# Binder design against 26S proteasome non-ATPase regulatory subunit 4 homolog isoform X2 from Rutidosis leptorrhynchoides

Target sequence: MVEKEGIMICIDNSKWMSFITNRHNYYLQLKCVRSYCRAKLKANPDNVIGIVTTGIEGVNNLLEPTSDLDKILNHLKCIWKVNSGDLNISGGLVASMTYLKCLHDPSTQKRILIFTGGF

Starting 91-residue minibinder: MIIIIFTQNGDDVEIEVILYNPYPGKPVLLLRMRISELKKMSDEELEKAIEKARKAFRKSVKKNKDYKVSPELLELILEIAAEFIKQIRKN

Predicted starting complex, target first:
């Protein structure tokens, strides 16, 4: 069994992702995140995955760490609808560290993935 | 797209910067270092490592015409690494 991980994913949903040059990367980002989450929860169903966005503004920017794949996938669907705000990678990183610090088992392997599609 | 991965490994953190090609090719590792290594680096050594990552990124983007590179994003990656170091020291 693969060791349990706590993972935070920072998704770039800034207003720049909705511009012409970044639409393809935005959809690829969400496809990659979906595949990653499926693979991680298949490898260890006790893994927990949270999501934060680096674009400021929007109602559904945060998902606290969970092992519920359907909840994760539904959250990604909502993020896809909201592309707004300036890019705030530092804020996404700080939020991710905060949620991982609060995990019940402090020995859990911690990982943060920050997706940037500003090209 | 670029993916920045922070992996906690005991008391150290490994930072990886990866250029992901959306075609089913291999991801390209642009930079890998540990927090312990960053603490020992001079400003010149860090700038050299960052410049190497910039060159690798530009080379990879020229190979894959689907990607368009922003110099501002490279500076942003550097900013993220610096901010991450600050947050680790606070924790």
């Amino acid at each position: 069994m693969v060791e349990k991980e706590g993972i935070m994913i920072c998704i770039d949903n800034s207003k720049w992702m909705s511009f012409i040059t970044n639409r393809h990367n935005y959809y690829l980002q969400l496809k990659c995140v979906r595949s990653y989450c499926r693979a991680k929860l298949k490898a260890n169903p006790d893994n927990v995955i949270g999501i934060v966005t680096t674009g400021i503004e929007g109602v559904n920017n945060l998902l606290e760490p969970t092992s519920d794949l359907d909840k994760i996938l539904n959250h990604l669907k909502c993020i896809w609808k909201v592309n707004s705000g300036d890019l705030n990678i530092s804020g996404g990183l700080v939020a991710s560290m905060t949620y991982l610090k609060c995990l019940h088992d402090p020995s859990t392997q911690k990982r943060i993935l920050i997706f940037t599609g500003g090209f | 797209m670029i993916i920045i991965i922070f992996t906690q490994n005991g008391d150290d953190v490994e930072i990886e910067v990866i250029l992901y090609n959306p075609y089913p090719g291999k991801p390209v590792l642009l930079l890998r270092m540990r927090i312990s290594e960053l603490k020992k680096m001079s400003d010149e050594e860090l700038e050299k490592a960052i410049e190497k990552a910039r060159k690798a990124f530009r080379k990879s983007v020229k190979k894959n015409k689907d990607y368009k590179v922003s110099p501002e994003l490279l500076e942003l990656i550097l900013e993220i690494a610096a901010e991450f170091i600050k947050q680790i020291r606070k924790n």

All structures and binding outcomes here were predicted from computed models, not measured.

## I4V/F84P

In the model, I4V/F84P left binding about level with the template (the best design so far, here the starting one). Binder Val4 kept the backbone hydrogen bond to target Ile114, which needs no particular side chain. Pro84 gave up phenylalanine's contact with target Leu93, at no evident net cost.

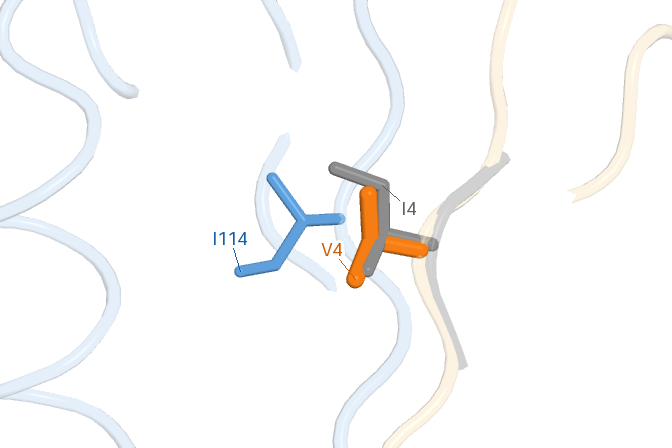
I4V beside target Ile114, with the old side chain gray, the new one orange and target residues blue. These views use one predicted model apiece and draw its polar contacts as dashes; the description keeps to bonds found in a majority of the models.

## E44R/K68S

The binding prediction for E44R/K68S was essentially no change. Binder position 44 made no stable target contact with either charge. In a loop, Lys68 had grazed target Phe119, whereas Ser68 formed a backbone hydrogen bond to target Asn25. The template stayed.

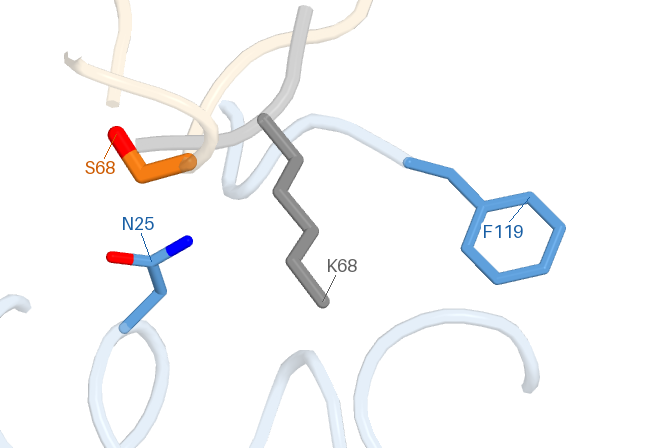
K68S with target Asn25 and Phe119.

## F6L/K68S/V69L/I80T

Following F6L/K68S/V69L/I80T, modelled binding was about the same. Binder Leu6 kept target Ile112 but lost the larger ring's reach to Leu93 and Ile114, while Thr80 still met target Ile89. Binder Leu69 and Leu74 now lay against target Phe119, possibly compensating. The mutant was not kept.

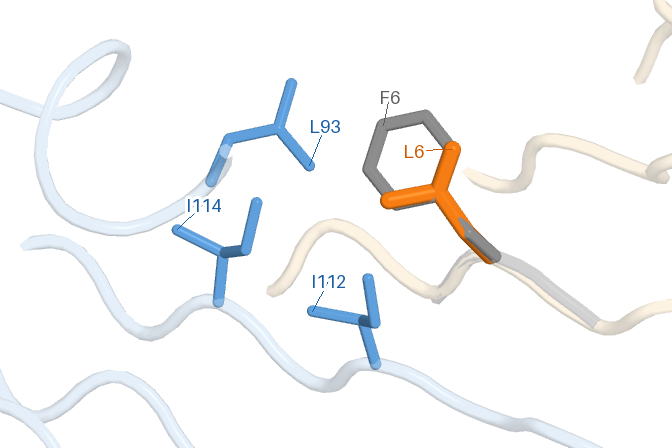
F6L with target Leu93, Ile112 and Ile114.

## I3W/F57I

The interface after I3W/F57I was predicted to be less stable. Binder Trp3 kept target Phe115 and reached Cys32, but binder Tyr20 lost that cysteine, perhaps displaced by the bulky indole. Shrinking binder Phe57 also removed its contact with target Phe119. Either swap could have been responsible.

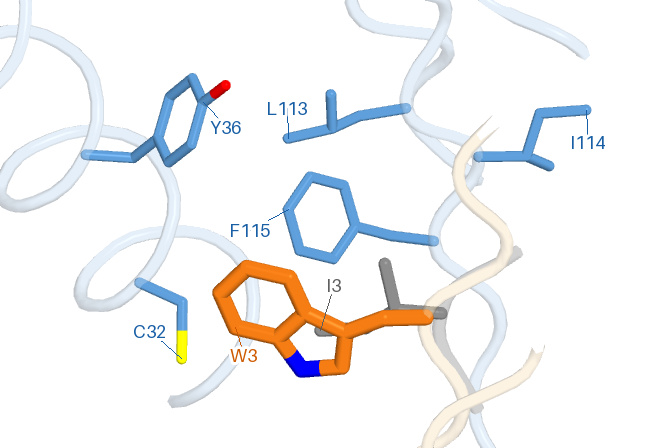
I3W with target Cys32, Tyr36 and Phe115.

## M1H/I2F/I80F/F84M

With M1H/I2F/I80F/F84M, the binder was expected to underperform the template. Its flexible Met1 had nestled among target Leu28, Gln29, Cys32 and Phe115; the more polar His1 met only Asn25 and Gln29. The other swaps kept their target partners, making lost hydrophobic packing at position 1 a likely cause.

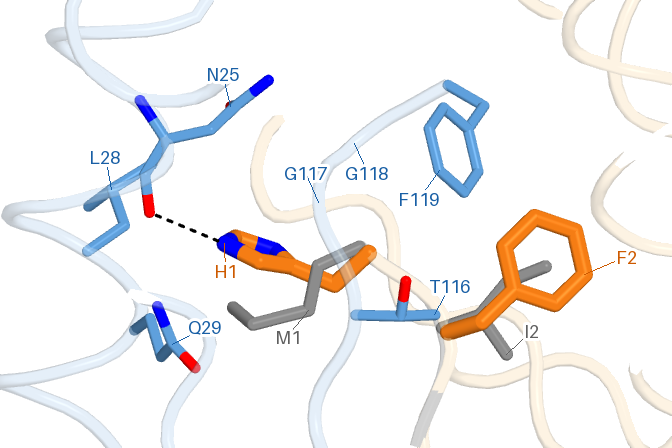
M1H/I2F with target Asn25, Leu28, Gln29 and Thr116.

## F6L/K68S

With F6L/K68S, predicted affinity held steady, and the template stayed. Binder Leu6 again lost target Leu93 and Ile114, while Ser68 only brushed target Asn25 and Phe119. This template thus seemed to tolerate leucine even without extra packing from Leu69.

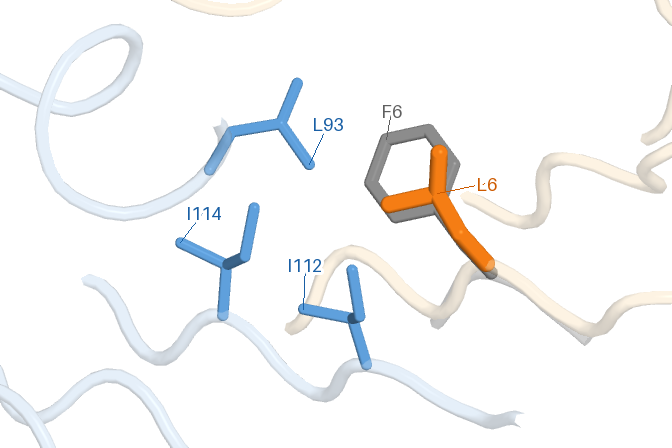
F6L beside target Leu93, Ile112 and Ile114.

## E51R/S60A/E72R/F84Y

In the model, E51R/S60A/E72R/F84Y left the binder better at binding, and it became the template. Tyr84, on the binder's second helix, kept target Leu93 and extended to Met97, while binder Glu83 also reached Leu93. The other swaps made no stable target contact. Broader coverage of the target helix may have helped, though no swap was tested alone.

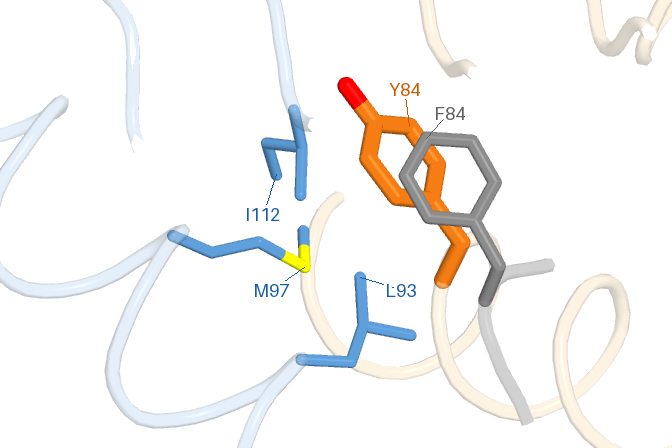
F84Y with target Leu93, Met97 and Ile112.

## I5F/E83N

The binding prediction for I5F/E83N was a loss. On the binder's first strand, Phe5 kept target Leu113 but dropped Arg111. The shorter Asn83 no longer reached target Leu93 or Val94, and binder Gln87 lost target Val94 and Met97, suggesting a looser fit between the helices.

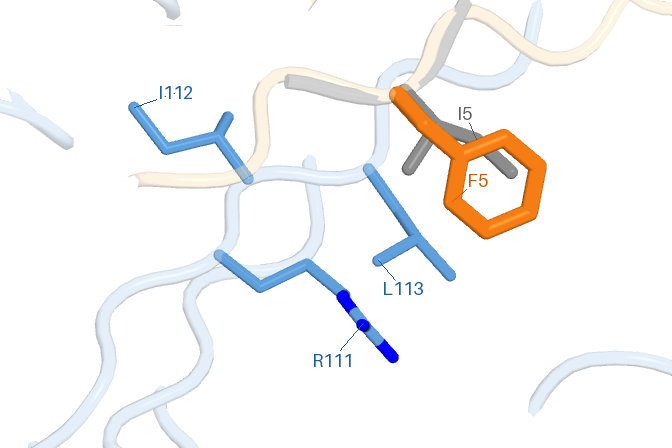
I5F with target Arg111, Ile112 and Leu113.

## M1K/I3V

Following M1K/I3V, modelled binding was impaired. Binder Val3 kept target Phe115 and added Leu113, but charged Lys1 abandoned methionine's largely hydrophobic site for target Asn25. Binder Phe6 also lost packing against target Leu93 and Ile112. As with histidine, a polar residue seemed ill suited to position 1.

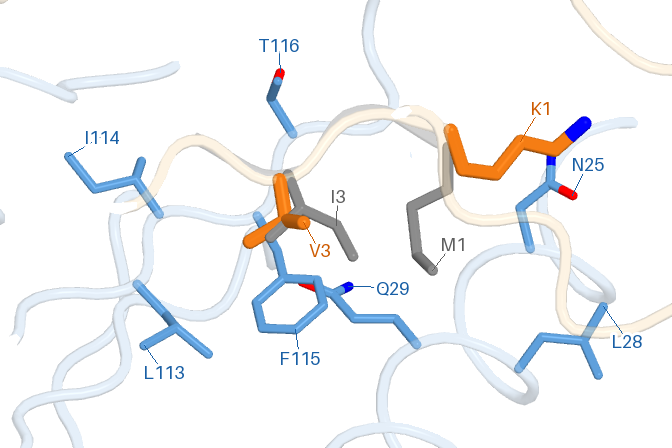
M1K/I3V with target Asn25, Leu28, Leu113 and Phe115.

## L19V/L76G

The interface after L19V/L76G was predicted to be far more stable, and this mutant became the template. Binder position 19 had no stable target contact before or after, and Gly76 gave up leucine's contact with target Phe119. Elsewhere, binder Thr7, Ile80 and Ile88 gained target Gln109, Ser90 and Met97, respectively, though other contacts lapsed. Removing bulk may have let the helix settle, but the contacts did not explain so large a gain.

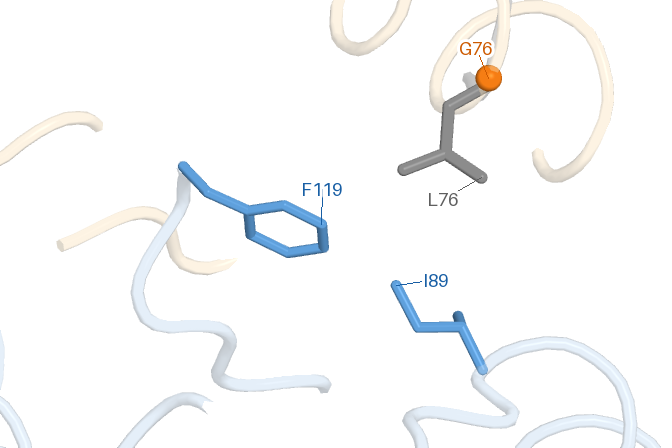
L76G with target Ile89 and Phe119.

## F6L/E44R/E79D/I80T

With F6L/E44R/E79D/I80T, the binder was expected to fall far short of the template. Leu6 again lost target Leu93 and Ile114, and Thr80 left target Ile89 and Ser90, only skimming Leu93. Binder Ile88 also lost target Met97, while positions 44 and 79 stayed out of contact. Swaps tolerated earlier may have cost more in this template.

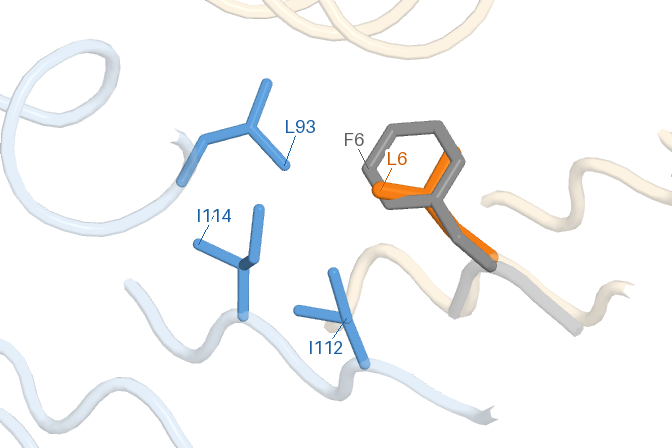
F6L near target Leu93, Ile112 and Ile114.

## F6L/Q87M

With F6L/Q87M, predicted affinity fell sharply. Binder Leu6 retained only Ile112 of its target partners. Met87, although hydrophobic, failed to keep glutamine's contact with target Met97, and binder Ile88 lost it too. Thinner packing from both the binder's strand and its helix was a plausible cause.

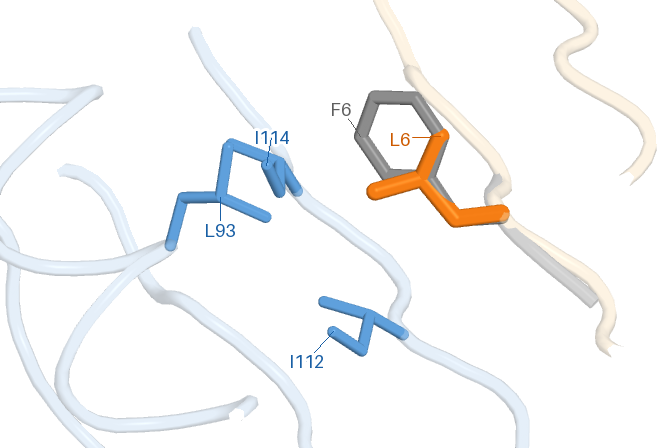
F6L alongside target Leu93, Ile112 and Ile114.

## I80T/E83L

In the model, I80T/E83L improved binding, and both swaps entered the template. Binder Glu83 had by now no stable target contact, whereas Leu83 offered a nonpolar match for target Leu93. Thr80 kept target Ile89 and traded Ser90 for Leu93. Binder Ile4 gained packing with target Ile114, and binder Tyr67 hydrogen-bonded to the backbone of target Gly117. Better burial of Leu93 may have contributed.

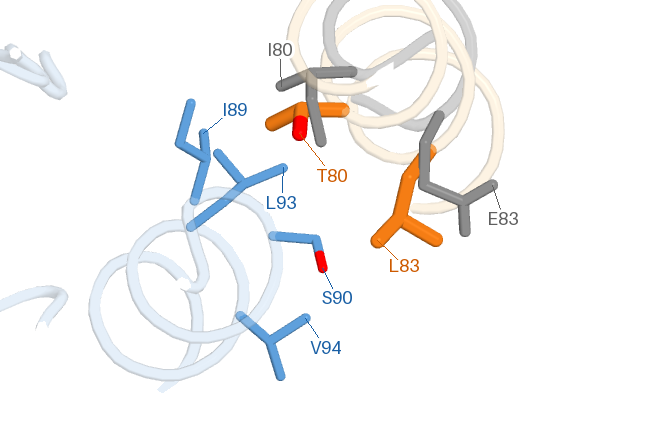
I80T/E83L with target Ile89, Ser90, Leu93 and Val94.

## F6Q/T7W

The binding prediction for F6Q/T7W was a large loss. Binder Gln6 put a polar amide in a hydrophobic site and lost target Leu93 and Ile114. Trp7 lay against target Arg111 but forfeited threonine's hydrogen bond to it. The binder shifted position, suggesting that these side chains had helped seat it.

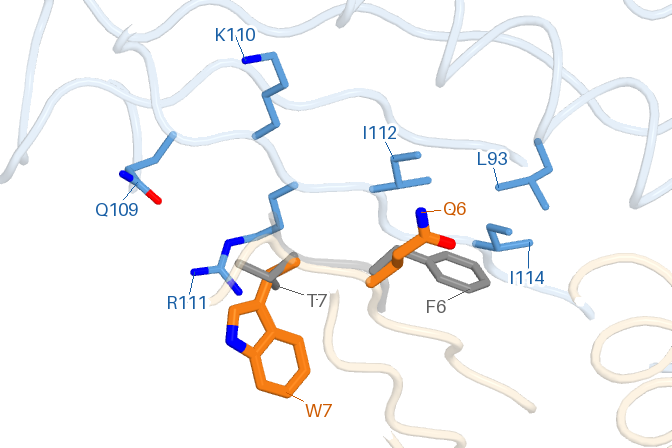
F6Q/T7W with target Leu93, Arg111, Ile112 and Ile114.

## F6L/Q8E

Following F6L/Q8E, modelled binding was severely impaired. Binder Glu8 kept its backbone hydrogen bond to target Lys110 and added a salt bridge to it. However, Leu6 lost target Leu93 and Ile114, and binder Ile4 also lost packing with Ile114. The charge pair apparently could not offset reduced hydrophobic burial.

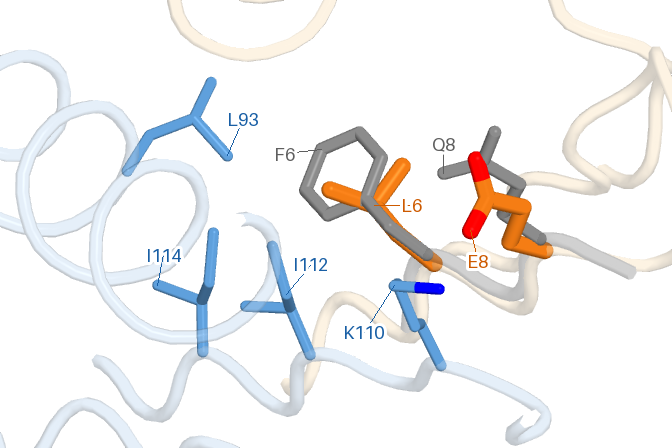
F6L/Q8E with target Leu93, Lys110, Ile112 and Ile114.

## L73N/L83Y

The interface after L73N/L83Y was predicted to be much less stable. Binder Leu73 had rested against target Thr116 and Gly118; polar Asn73 merely grazed Phe119. The bulkier Tyr83 lost target Leu93. The binder moved, and the salt bridge its Arg72 had formed with target Asp86 broke, so one or both leucines probably helped anchor the helix.

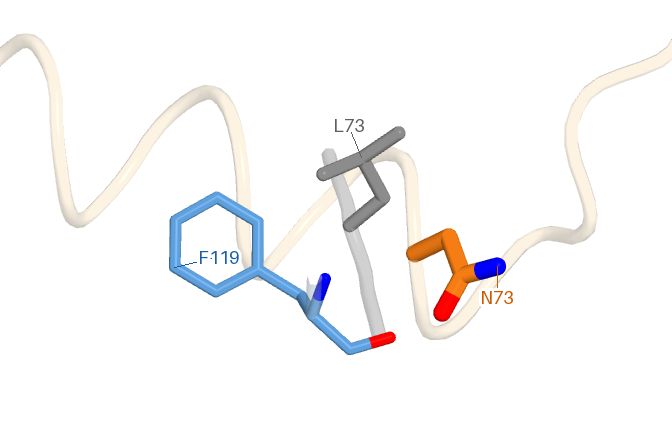
L73N near target Phe119, with the old binder laid onto the new pose.

## I5Y/Q8F/L73M/L83G

With I5Y/Q8F/L73M/L83G, the binder was expected to trail the template by a wide margin. Its Phe8 added packing with target Lys110 and Ile112, but Tyr5 lost target Arg111, as Phe5 had. Met73 and Gly83 made no stable target contact, and the pose changed, again hinting that the leucines mattered.

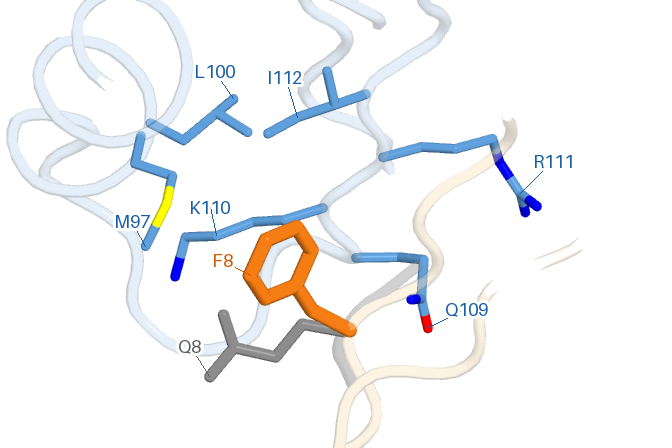
Q8F with target Gln109, Lys110 and Ile112.

## F6Q/Y84H

With F6Q/Y84H, predicted affinity dropped steeply. Binder Gln6 kept only its backbone hydrogen bond to target Ile112, and the smaller His84 held target Leu93 but traded Met97 for Ile89. The binder shifted, plausibly because more polar side chains suited this hydrophobic surface poorly.

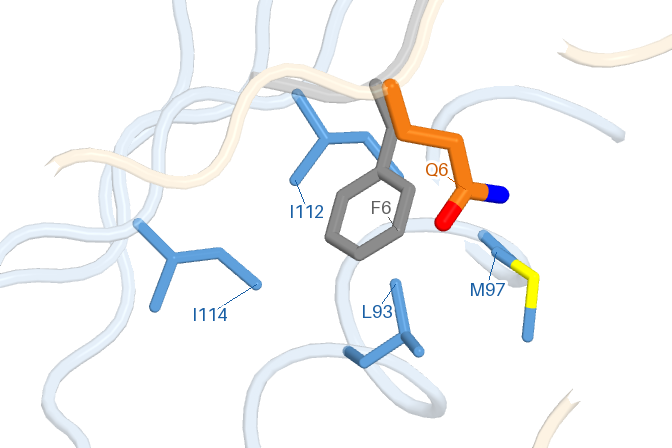
F6Q with target Leu93, Met97, Ile112 and Ile114.

## P22M/R72K

In the model, P22M/R72K left the binder far worse at binding. Its Met22 kept target His24 and Leu28, though without proline's loop rigidity. Lys72 remained positive but lay against target Phe119 instead of pairing with Asp86. Binder Ile4 and Phe6 both lost packing with target Ile114, suggesting that the disturbance spread.

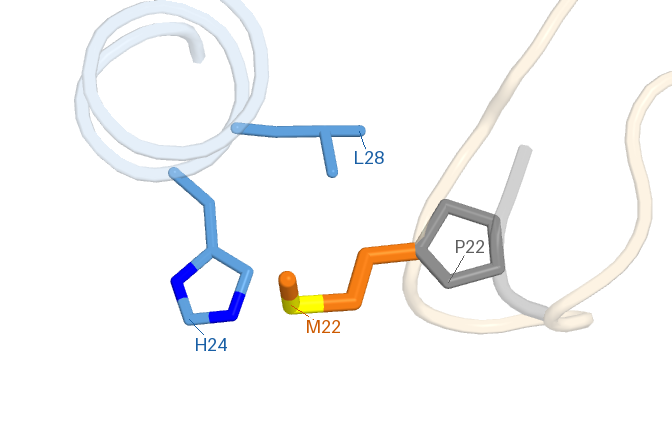
P22M with target His24 and Leu28.

## The resulting design

The best design combined E51R/S60A/E72R/F84Y, L19V/L76G and I80T/E83L. It had a confidently modelled interface and was predicted to bind far better than the starting design.

Final sequence: MIIIIFTQNGDDVEIEVIVYNPYPGKPVLLLRMRISELKKMSDEELEKAIRKARKAFRKAVKKNKDYKVSPRLLEGILETAALYIKQIRKN

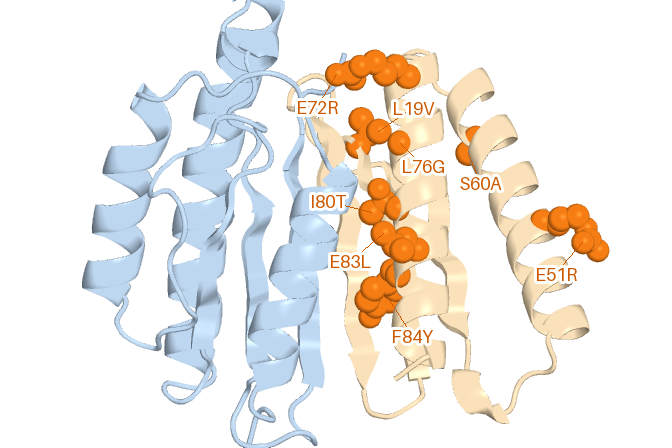
The whole final complex, with the target pale blue, the binder pale orange and side chains differing from the start as orange spheres.

## What the predictions favored

The predictions favored a binder strand pairing its backbone at positions 2, 4, 6 and 8 with target Thr116, Ile114, Ile112 and Lys110. Along it they preferred flexible, hydrophobic Met1 against target Leu28 and Phe115, branched Ile5 against Arg111 and Leu113, and Thr7 hydrogen-bonding to Arg111. Aromatic Phe6 spanned target Leu93, Ile112 and Ile114; leucine there was tolerated early, but every later mutant carrying it fared far worse.

On the binder's second helix, they favored Leu83 and aromatic Tyr84 over target Leu93, with Tyr84, Gln87 and Ile88 covering Met97. Compact Thr80, tiny Gly76, nonpolar Leu73 against target Thr116, and Arg72 paired with target Asp86 completed that face.

They disfavored polar residues at binder positions 1 and 6, bulky rings at 3 and 5, and replacing the leucines at 73 and 83. Because swaps always came in groups, these preferences remained inferences.